The target is the B5 domain of the phenylalanine--tRNA ligase beta subunit from Bdellovibrio bacteriovorus.

Target sequence: VKKAPVDITIKTVSDRLGYEAEEHKFVDFMKRLGCEINKKGETFTVLPPTFRFDIEQDMDLVEEYARLNGYEHIPE

Starting minibinder sequence: MSEKERAIRRILRYIRRAMKGNRAFMNEAKRALASGRRLTESDAPRILKKYKIKDGRARFLLRLVFRLANEQ

Computed backbone of the complex, before any changes:
């Protein structure tokens, strides 16, 4: 059974993180996690692998970006 | 201090500023993080609901800090 896709924009990623997320990094990170990722307009549709039960919401994708990019980039 | 611990401190400073004036929230958060007991990820949804946190960045950062505190 496939997981439900998660929609997100790079703007949302940036707004949550508090710094400008890079689109090419976001795509690379999602692929490294085993996700399928497609862009339609400004929105990414991310399909996580079935074994990642912890990826259900857009906030989960932002957490993975922060982890893979490095926590030191989170501003004060 | 590790990179994770530095991130936790940075996130807590932001949350403290964003929740200025909500003493009950700050006391609960400080108590939980200072105790010898480990927070669970389920504590973040409960606290977000209890204090009616609506700001998207604050909601994300609270979830993140609890997750980081629970990692070994």
């Amino acid at each position: 059974v496939k997981k439900a896709p998660v929609d997100i924009t790079i703007k949302t990623v940036s707004d949550r993180l508090g710094y400008e997320a890079e689109e090419h990094k976001f795509v690379d990170f999602m692929k490294r996690l085993g996700c399928e990722i497609n862009k339609k307009g400004e929105t990414f549709t991310v399909l996580p692998p079935t074994f990642r039960f912890d990826i259900e919401q857009d906030m989960d994708l932002v957490e993975e970006y922060a982890r893979l990019n490095g926590y030191e980039h989170i501003p004060e | 201090m590790s990179e994770k611990e530095r991130a936790i401190r940075r996130i807590l400073r932001y949350i403290r500023r964003a929740m200025k004036g909500n003493r009950a929230f700050m006391n609960e958060a400080k108590r939980a993080l200072a105790s010898g007991r480990r927070l669970t990820e389920s504590d973040a949804p409960r606290i977000l609901k209890k204090y009616k946190i609506k700001d998207g960045r604050a909601r994300f950062l609270l979830r993140l800090v609890f997750r980081l505190a629970n990692e070994q």

Every structure and every change in binding described here is predicted, not measured.

Which tag fits the binder's Arg57Met variant against the starting design: better, worse or tie?

Prediction: Worse, by a wide margin. Arg57, in the binder's fourth helix, lies against target Arg16 and Gly18. Methionine keeps a long side chain but gives up the charged, hydrogen-bonding tip. The variant has no reliable bound arrangement, so its contacts cannot be compared. The starting design remains the incumbent, the best so far, on which the next variant is built.

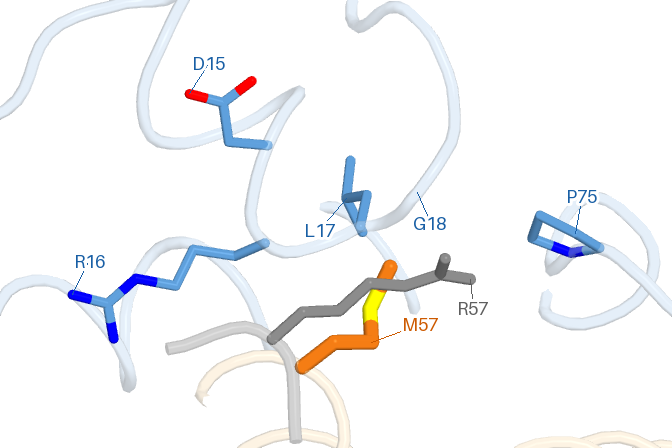
Arg57Met, with the old side chain gray, the new one orange, and target Asp15, Arg16, Leu17, Gly18 and Pro75 blue. These views use one predicted model apiece and draw its polar contacts as dashes; a bond that most other predictions lack is treated as absent in the text.

Is binding to the target lower or higher after Leu68Val?

Prediction: Higher. Both side chains rest against target Tyr71 from helix 4. Elsewhere, binder Arg10 gains packing against target Ile74 and a salt bridge to Glu76, and binder Tyr14 meets target Gly18. The shorter valine may let the first helix settle closer. This variant becomes the incumbent.

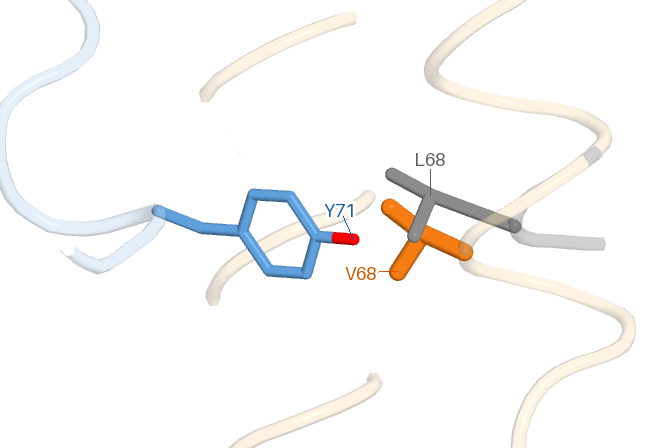
Leu68Val beside target Tyr71.

Is the Tyr14His variant a gain, a loss or neutral for binding?

Prediction: Neutral. Binder Tyr14, in helix 1, lies against target Gly18 and Pro75, while histidine hydrogen-bonds to the Pro75 backbone. Binder Arg10 and Arg57 gain hydrogen bonds to the target backbone as Arg17 loses its own, so the changes may cancel. The incumbent keeps tyrosine.

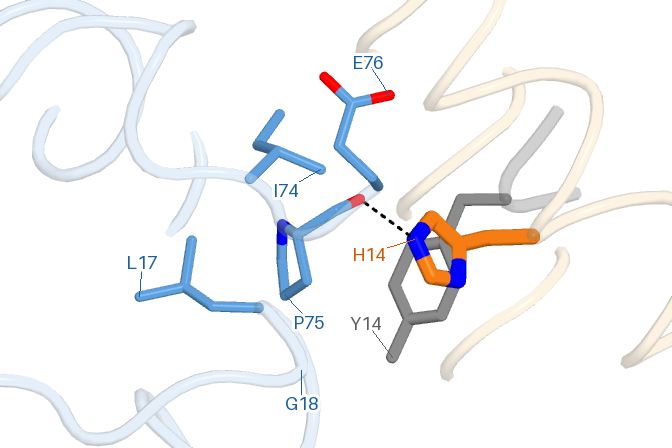
Tyr14His with target Leu17, Gly18, Ile74, Pro75 and Glu76.

Is the Arg10His variant worse at binding than the incumbent?

Prediction: Yes, it is worse. From helix 1, arginine stretches along target Glu72, Ile74 and Glu76, hydrogen-bonding to the Ile74 backbone and pairing with the charge of Glu76. Histidine only grazes Ile74, and the binder shifts, losing contacts elsewhere. A shorter, mostly uncharged side chain probably cannot hold this target loop. Arg10 stays.

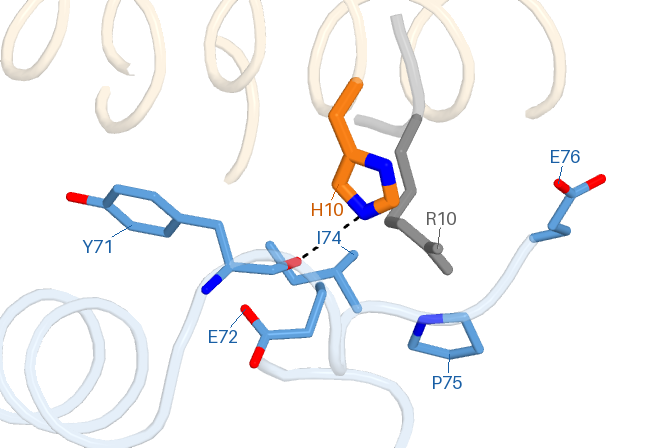
Arg10His near target Glu72, Ile74 and Glu76.

Is Phe60Leu bad news for binding?

Prediction: Yes, binding suffers. Phe60, in binder helix 4, nestles among target Arg16, Leu17, Met59, Val62 and Glu63. Leucine reaches the same residues but probably fills this largely nonpolar patch less completely than the ring. Binder Arg10 also loses its packing against target Ile74. The edit is dropped.

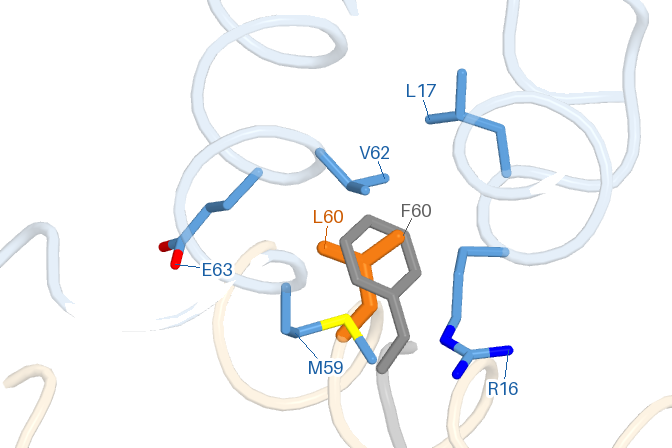
Phe60Leu among target Arg16, Leu17, Met59, Val62 and Glu63.

Does Arg17Leu come out better, worse or tied?

Prediction: Tied. Binder Arg17, in helix 1, leans on target Glu76 and hydrogen-bonds to its backbone, whereas leucine hardly reaches it. Either that bond contributes little, or new packing between binder Leu64 and target Glu63 compensates. The incumbent is unchanged.

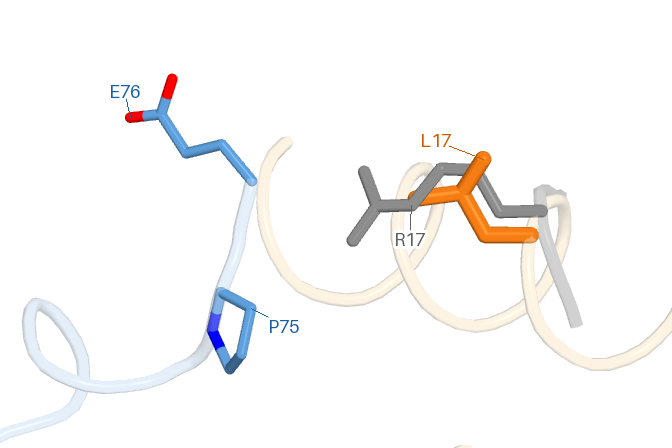
Arg17Leu beside target Pro75 and Glu76.

Does Arg57Leu leave binding lower or higher?

Prediction: Much lower. In the incumbent, Arg57 donates a hydrogen bond to the backbone of target Asp15 and touches Gly18. With leucine, no dependable placement of the binder emerges. Like methionine, leucine has no side-chain donor, which suggests that hydrophobic bulk is not enough here. Arg57 is retained.

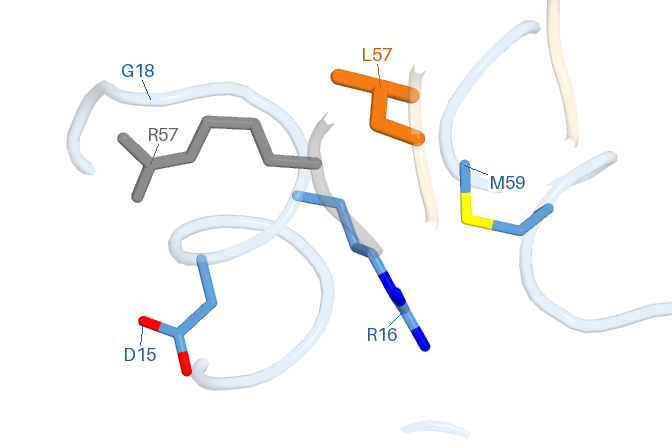
Arg57Leu with target Asp15, Arg16, Gly18 and Met59.

Which label suits Ile15Leu with respect to binding: gain, loss or neutral?

Prediction: Gain, and a large one. Neither side chain at this helix 1 position keeps steady contact with the target. Binder Leu64 gains packing against target Glu63, but Arg17Leu produces that too without benefit, so the contacts do not explain the result. Leucine generally suits a helix better than beta-branched isoleucine and may steady the binder's fold. The new incumbent carries Leu68Val and Ile15Leu.

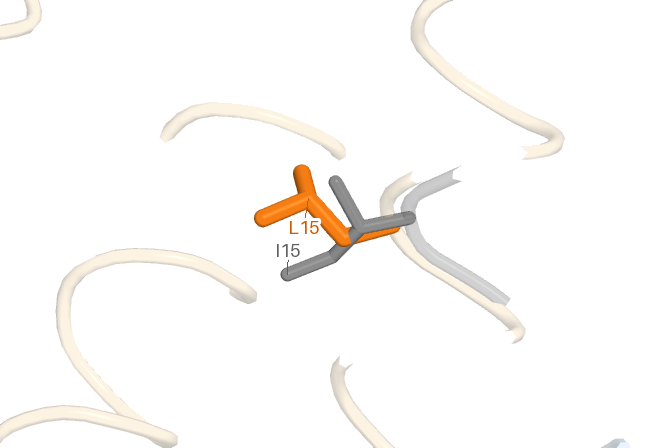
Ile15Leu, with no target residue close enough to draw.

Does the Gly56Glu variant bind worse than the incumbent?

Prediction: No, it is about equivalent. Glycine, in binder helix 4, only brushes target Arg16 and Met59. Glutamate lies against Arg16 and forms a salt bridge with it. The cost of shedding water and ordering a flexible side chain may offset that attraction. The edit is not carried forward.

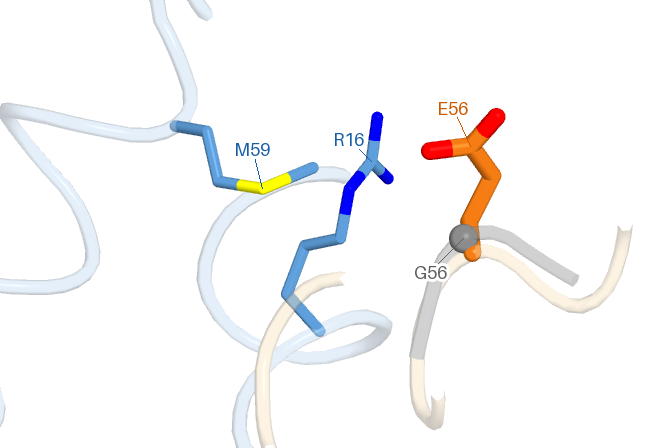
Gly56Glu beside target Arg16 and Met59.

Does Arg67Ile in the binder spell trouble for binding?

Prediction: Yes, binding falls. This helix 4 arginine forms salt bridges with target Glu63 and Glu64, although it also sits near the target's own Arg52 and Arg67. Isoleucine keeps only the packing against Glu63. The salt bridges appear to be worth more than relief from the nearby positive charges, and the incumbent stands.

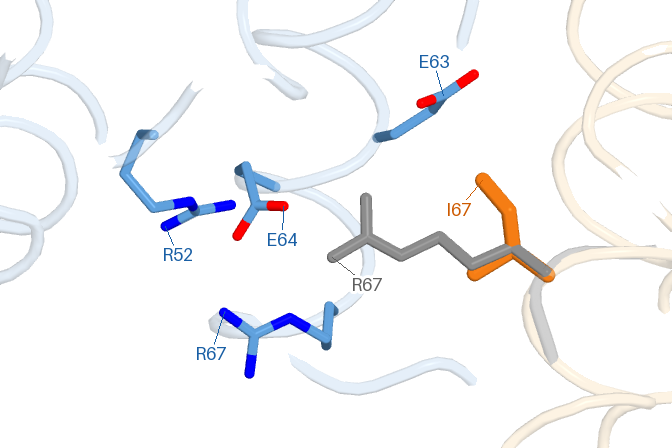
Binder Arg67Ile with target Arg52, Glu63, Glu64 and Arg67.

How should Leu64Tyr be tagged: better, worse or tie?

Prediction: Far worse. Leu64, in binder helix 4, fits against target Glu63, Ala66 and Tyr71. The tyrosine variant gives no trustworthy complex to inspect, but a larger ring with a polar hydroxyl plausibly crowds this site. Leucine stays.

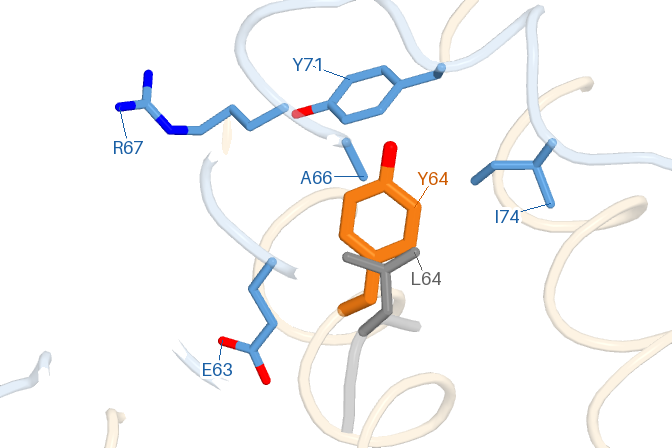
Leu64Tyr among target Glu63, Ala66, Arg67, Tyr71 and Ile74.

After Leu61Ala, is binding lower or higher?

Prediction: Higher. Neither residue at this helix 4 position steadily touches the target. Elsewhere, binder Tyr14 gains hydrogen bonds to the backbone of target Arg16 and Gly18, and binder Arg17 to that of target Pro75, while binder Leu64 loses contact with target Ala66. Trimming the side chain may let the binder's helices adjust their fit. Leu61Ala joins Leu68Val and Ile15Leu in the incumbent.

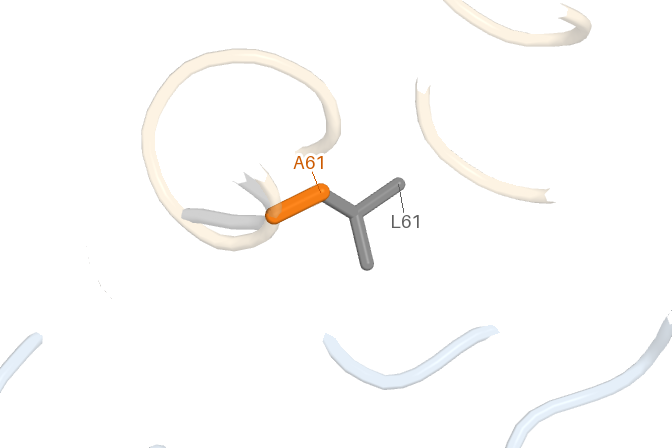
Leu61Ala, with no target residue near enough to show.

On this incumbent, is Phe60Leu a gain, a loss or neutral?

Prediction: A loss, this time a large one. Leucine again touches the same target residues as phenylalanine, presumably less snugly. Despite some added packing elsewhere, hydrogen bonds disappear between binder Arg57 and target Asp15 and between binder Glu71 and target Tyr71. The ring may help seat the surrounding interface, and it is kept.

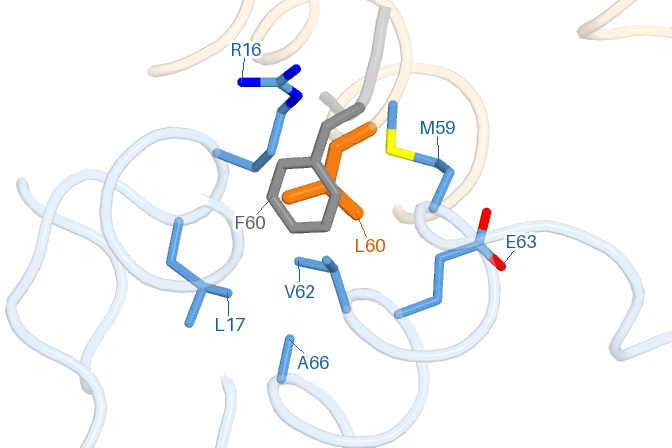
Phe60Leu with target Arg16, Leu17, Met59, Val62, Glu63 and Ala66.

Is the Arg57Asn variant a poorer binder than the incumbent?

Prediction: Yes, far poorer. Arginine's hydrogen bond to the target Asp15 backbone gives way to glancing contact with Asp15 and Arg16, and binder Tyr14 loses its bond to target Gly18. Asparagine can donate hydrogen bonds, so what it lacks is probably reach, positive charge or both. The edit is set aside.

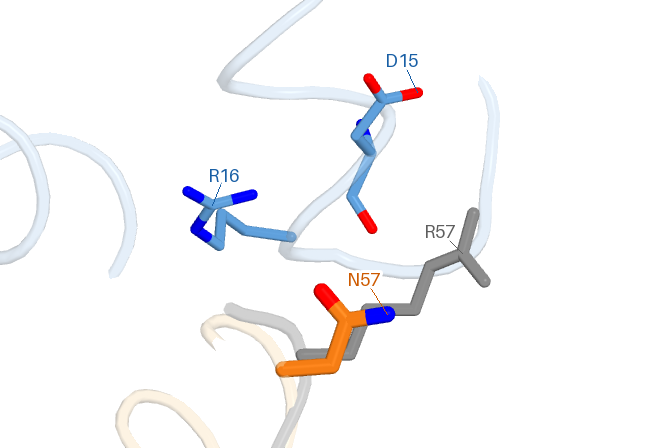
Arg57Asn beside target Asp15 and Arg16.

Is Phe60Tyr bad news for binding?

Prediction: Yes, binding suffers badly. Tyrosine keeps phenylalanine's contacts with target Arg16, Leu17, Val62 and Glu63 but loses Met59, and binder Arg17 loses its hydrogen bond to target Pro75. The added hydroxyl may be hard to bury in this nonpolar patch, displacing the ring. Phe60 remains.

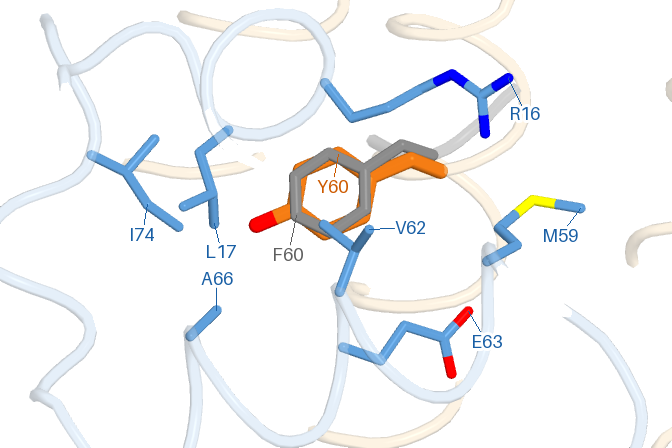
Phe60Tyr amid target Arg16, Leu17, Met59, Val62 and Glu63.

Is the Ala7Leu variant better, worse or a tie?

Prediction: Worse. Alanine and leucine both meet target Tyr71 from helix 1. Some packing appears elsewhere, but binder Arg10 and Leu64 lose packing against target Ile74 and Glu63 respectively, and binder Arg57 loses its bond to target Asp15. The extra bulk seems to nudge the binder out of position. Alanine stays.

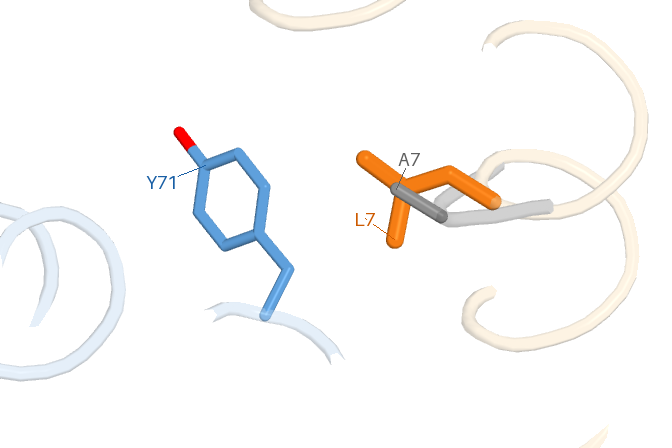
Ala7Leu beside target Tyr71.

With Tyr14His made on the present incumbent, is binding lower or higher?

Prediction: Much lower. Tyr14 now hydrogen-bonds to the backbone of target Arg16 and Gly18 and lies against Gly18, Ile74 and Pro75. Histidine keeps the Ile74 and Pro75 contacts but bonds to the Leu17 backbone instead. The same edit is neutral on the earlier incumbent, probably because tyrosine lacks those hydrogen bonds there and has less to lose. Tyr14 is retained.

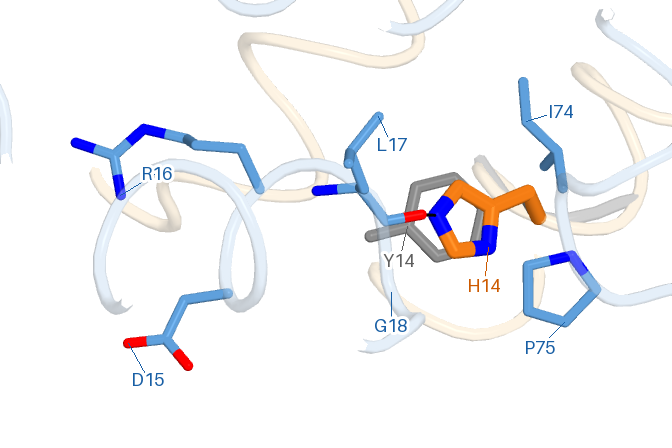
Tyr14His near target Arg16, Leu17, Gly18, Ile74 and Pro75.

Does Arg57Lys count as a gain, a loss or neutral for binding?

Prediction: Neutral. Lysine preserves arginine's hydrogen bond to the target Asp15 backbone. Taken with methionine, leucine and asparagine, this suggests that the position needs a long side chain ending in a positively charged donor. The incumbent keeps arginine.

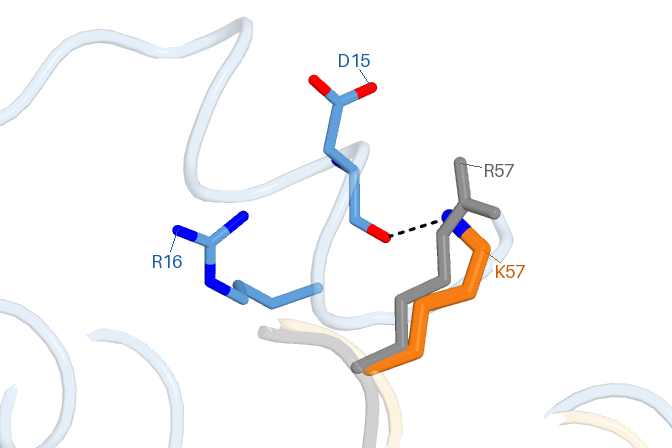
Arg57Lys beside target Asp15 and Arg16.

The best design overall carries Ile15Leu, Leu61Ala and Leu68Val. Its interface is modelled with confidence, and it is predicted to bind far better than the starting design.

Final sequence: MSEKERAIRRILRYLRRAMKGNRAFMNEAKRALASGRRLTESDAPRILKKYKIKDGRARFALRLVFRVANEQ

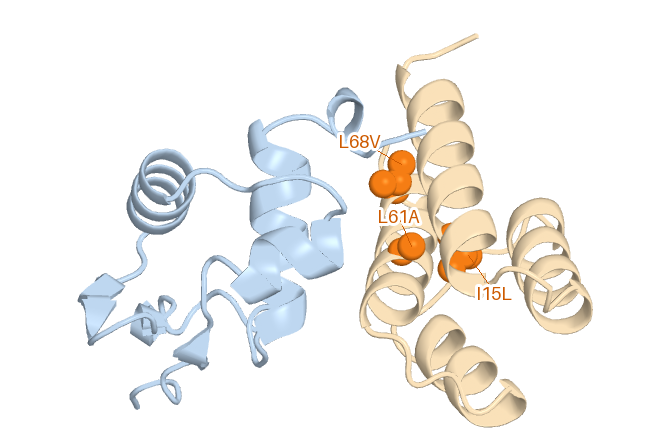
The whole final complex, with the target pale blue, the binder pale orange, and the side chains from Ile15Leu, Leu61Ala and Leu68Val as orange spheres.

Against this target, the predictions favor closely fitted nonpolar side chains flanked by long, positive ones. On binder helix 4, they favor phenylalanine at 60 against target Leu17, Met59 and Val62, and leucine at 64 against target Tyr71. Binder position 57 does best with arginine or lysine reaching the target Asp15 backbone, and binder position 67 with arginine pairing with target Glu63 and Glu64. On helix 1, Arg10 holds the target loop from Ile74 to Glu76, while Tyr14 links that loop to the target backbone at Arg16 and Gly18.

Around target Tyr71, the predictions prefer the binder's compact Ala7 and Val68 to leucine. Away from the contact surface they prefer Leu15 and Ala61, possibly for their effect on the binder's own shape. Binder positions 17 and 56 tolerate the edits tried, and an added salt bridge at 56 brings no expected benefit. The choices to avoid in the binder, by these predictions, are uncharged replacements at 57 or 67, leucine or tyrosine at 60, extra bulk at 7 or 64, histidine at 10, and histidine at 14 once tyrosine there is bonded to the target backbone.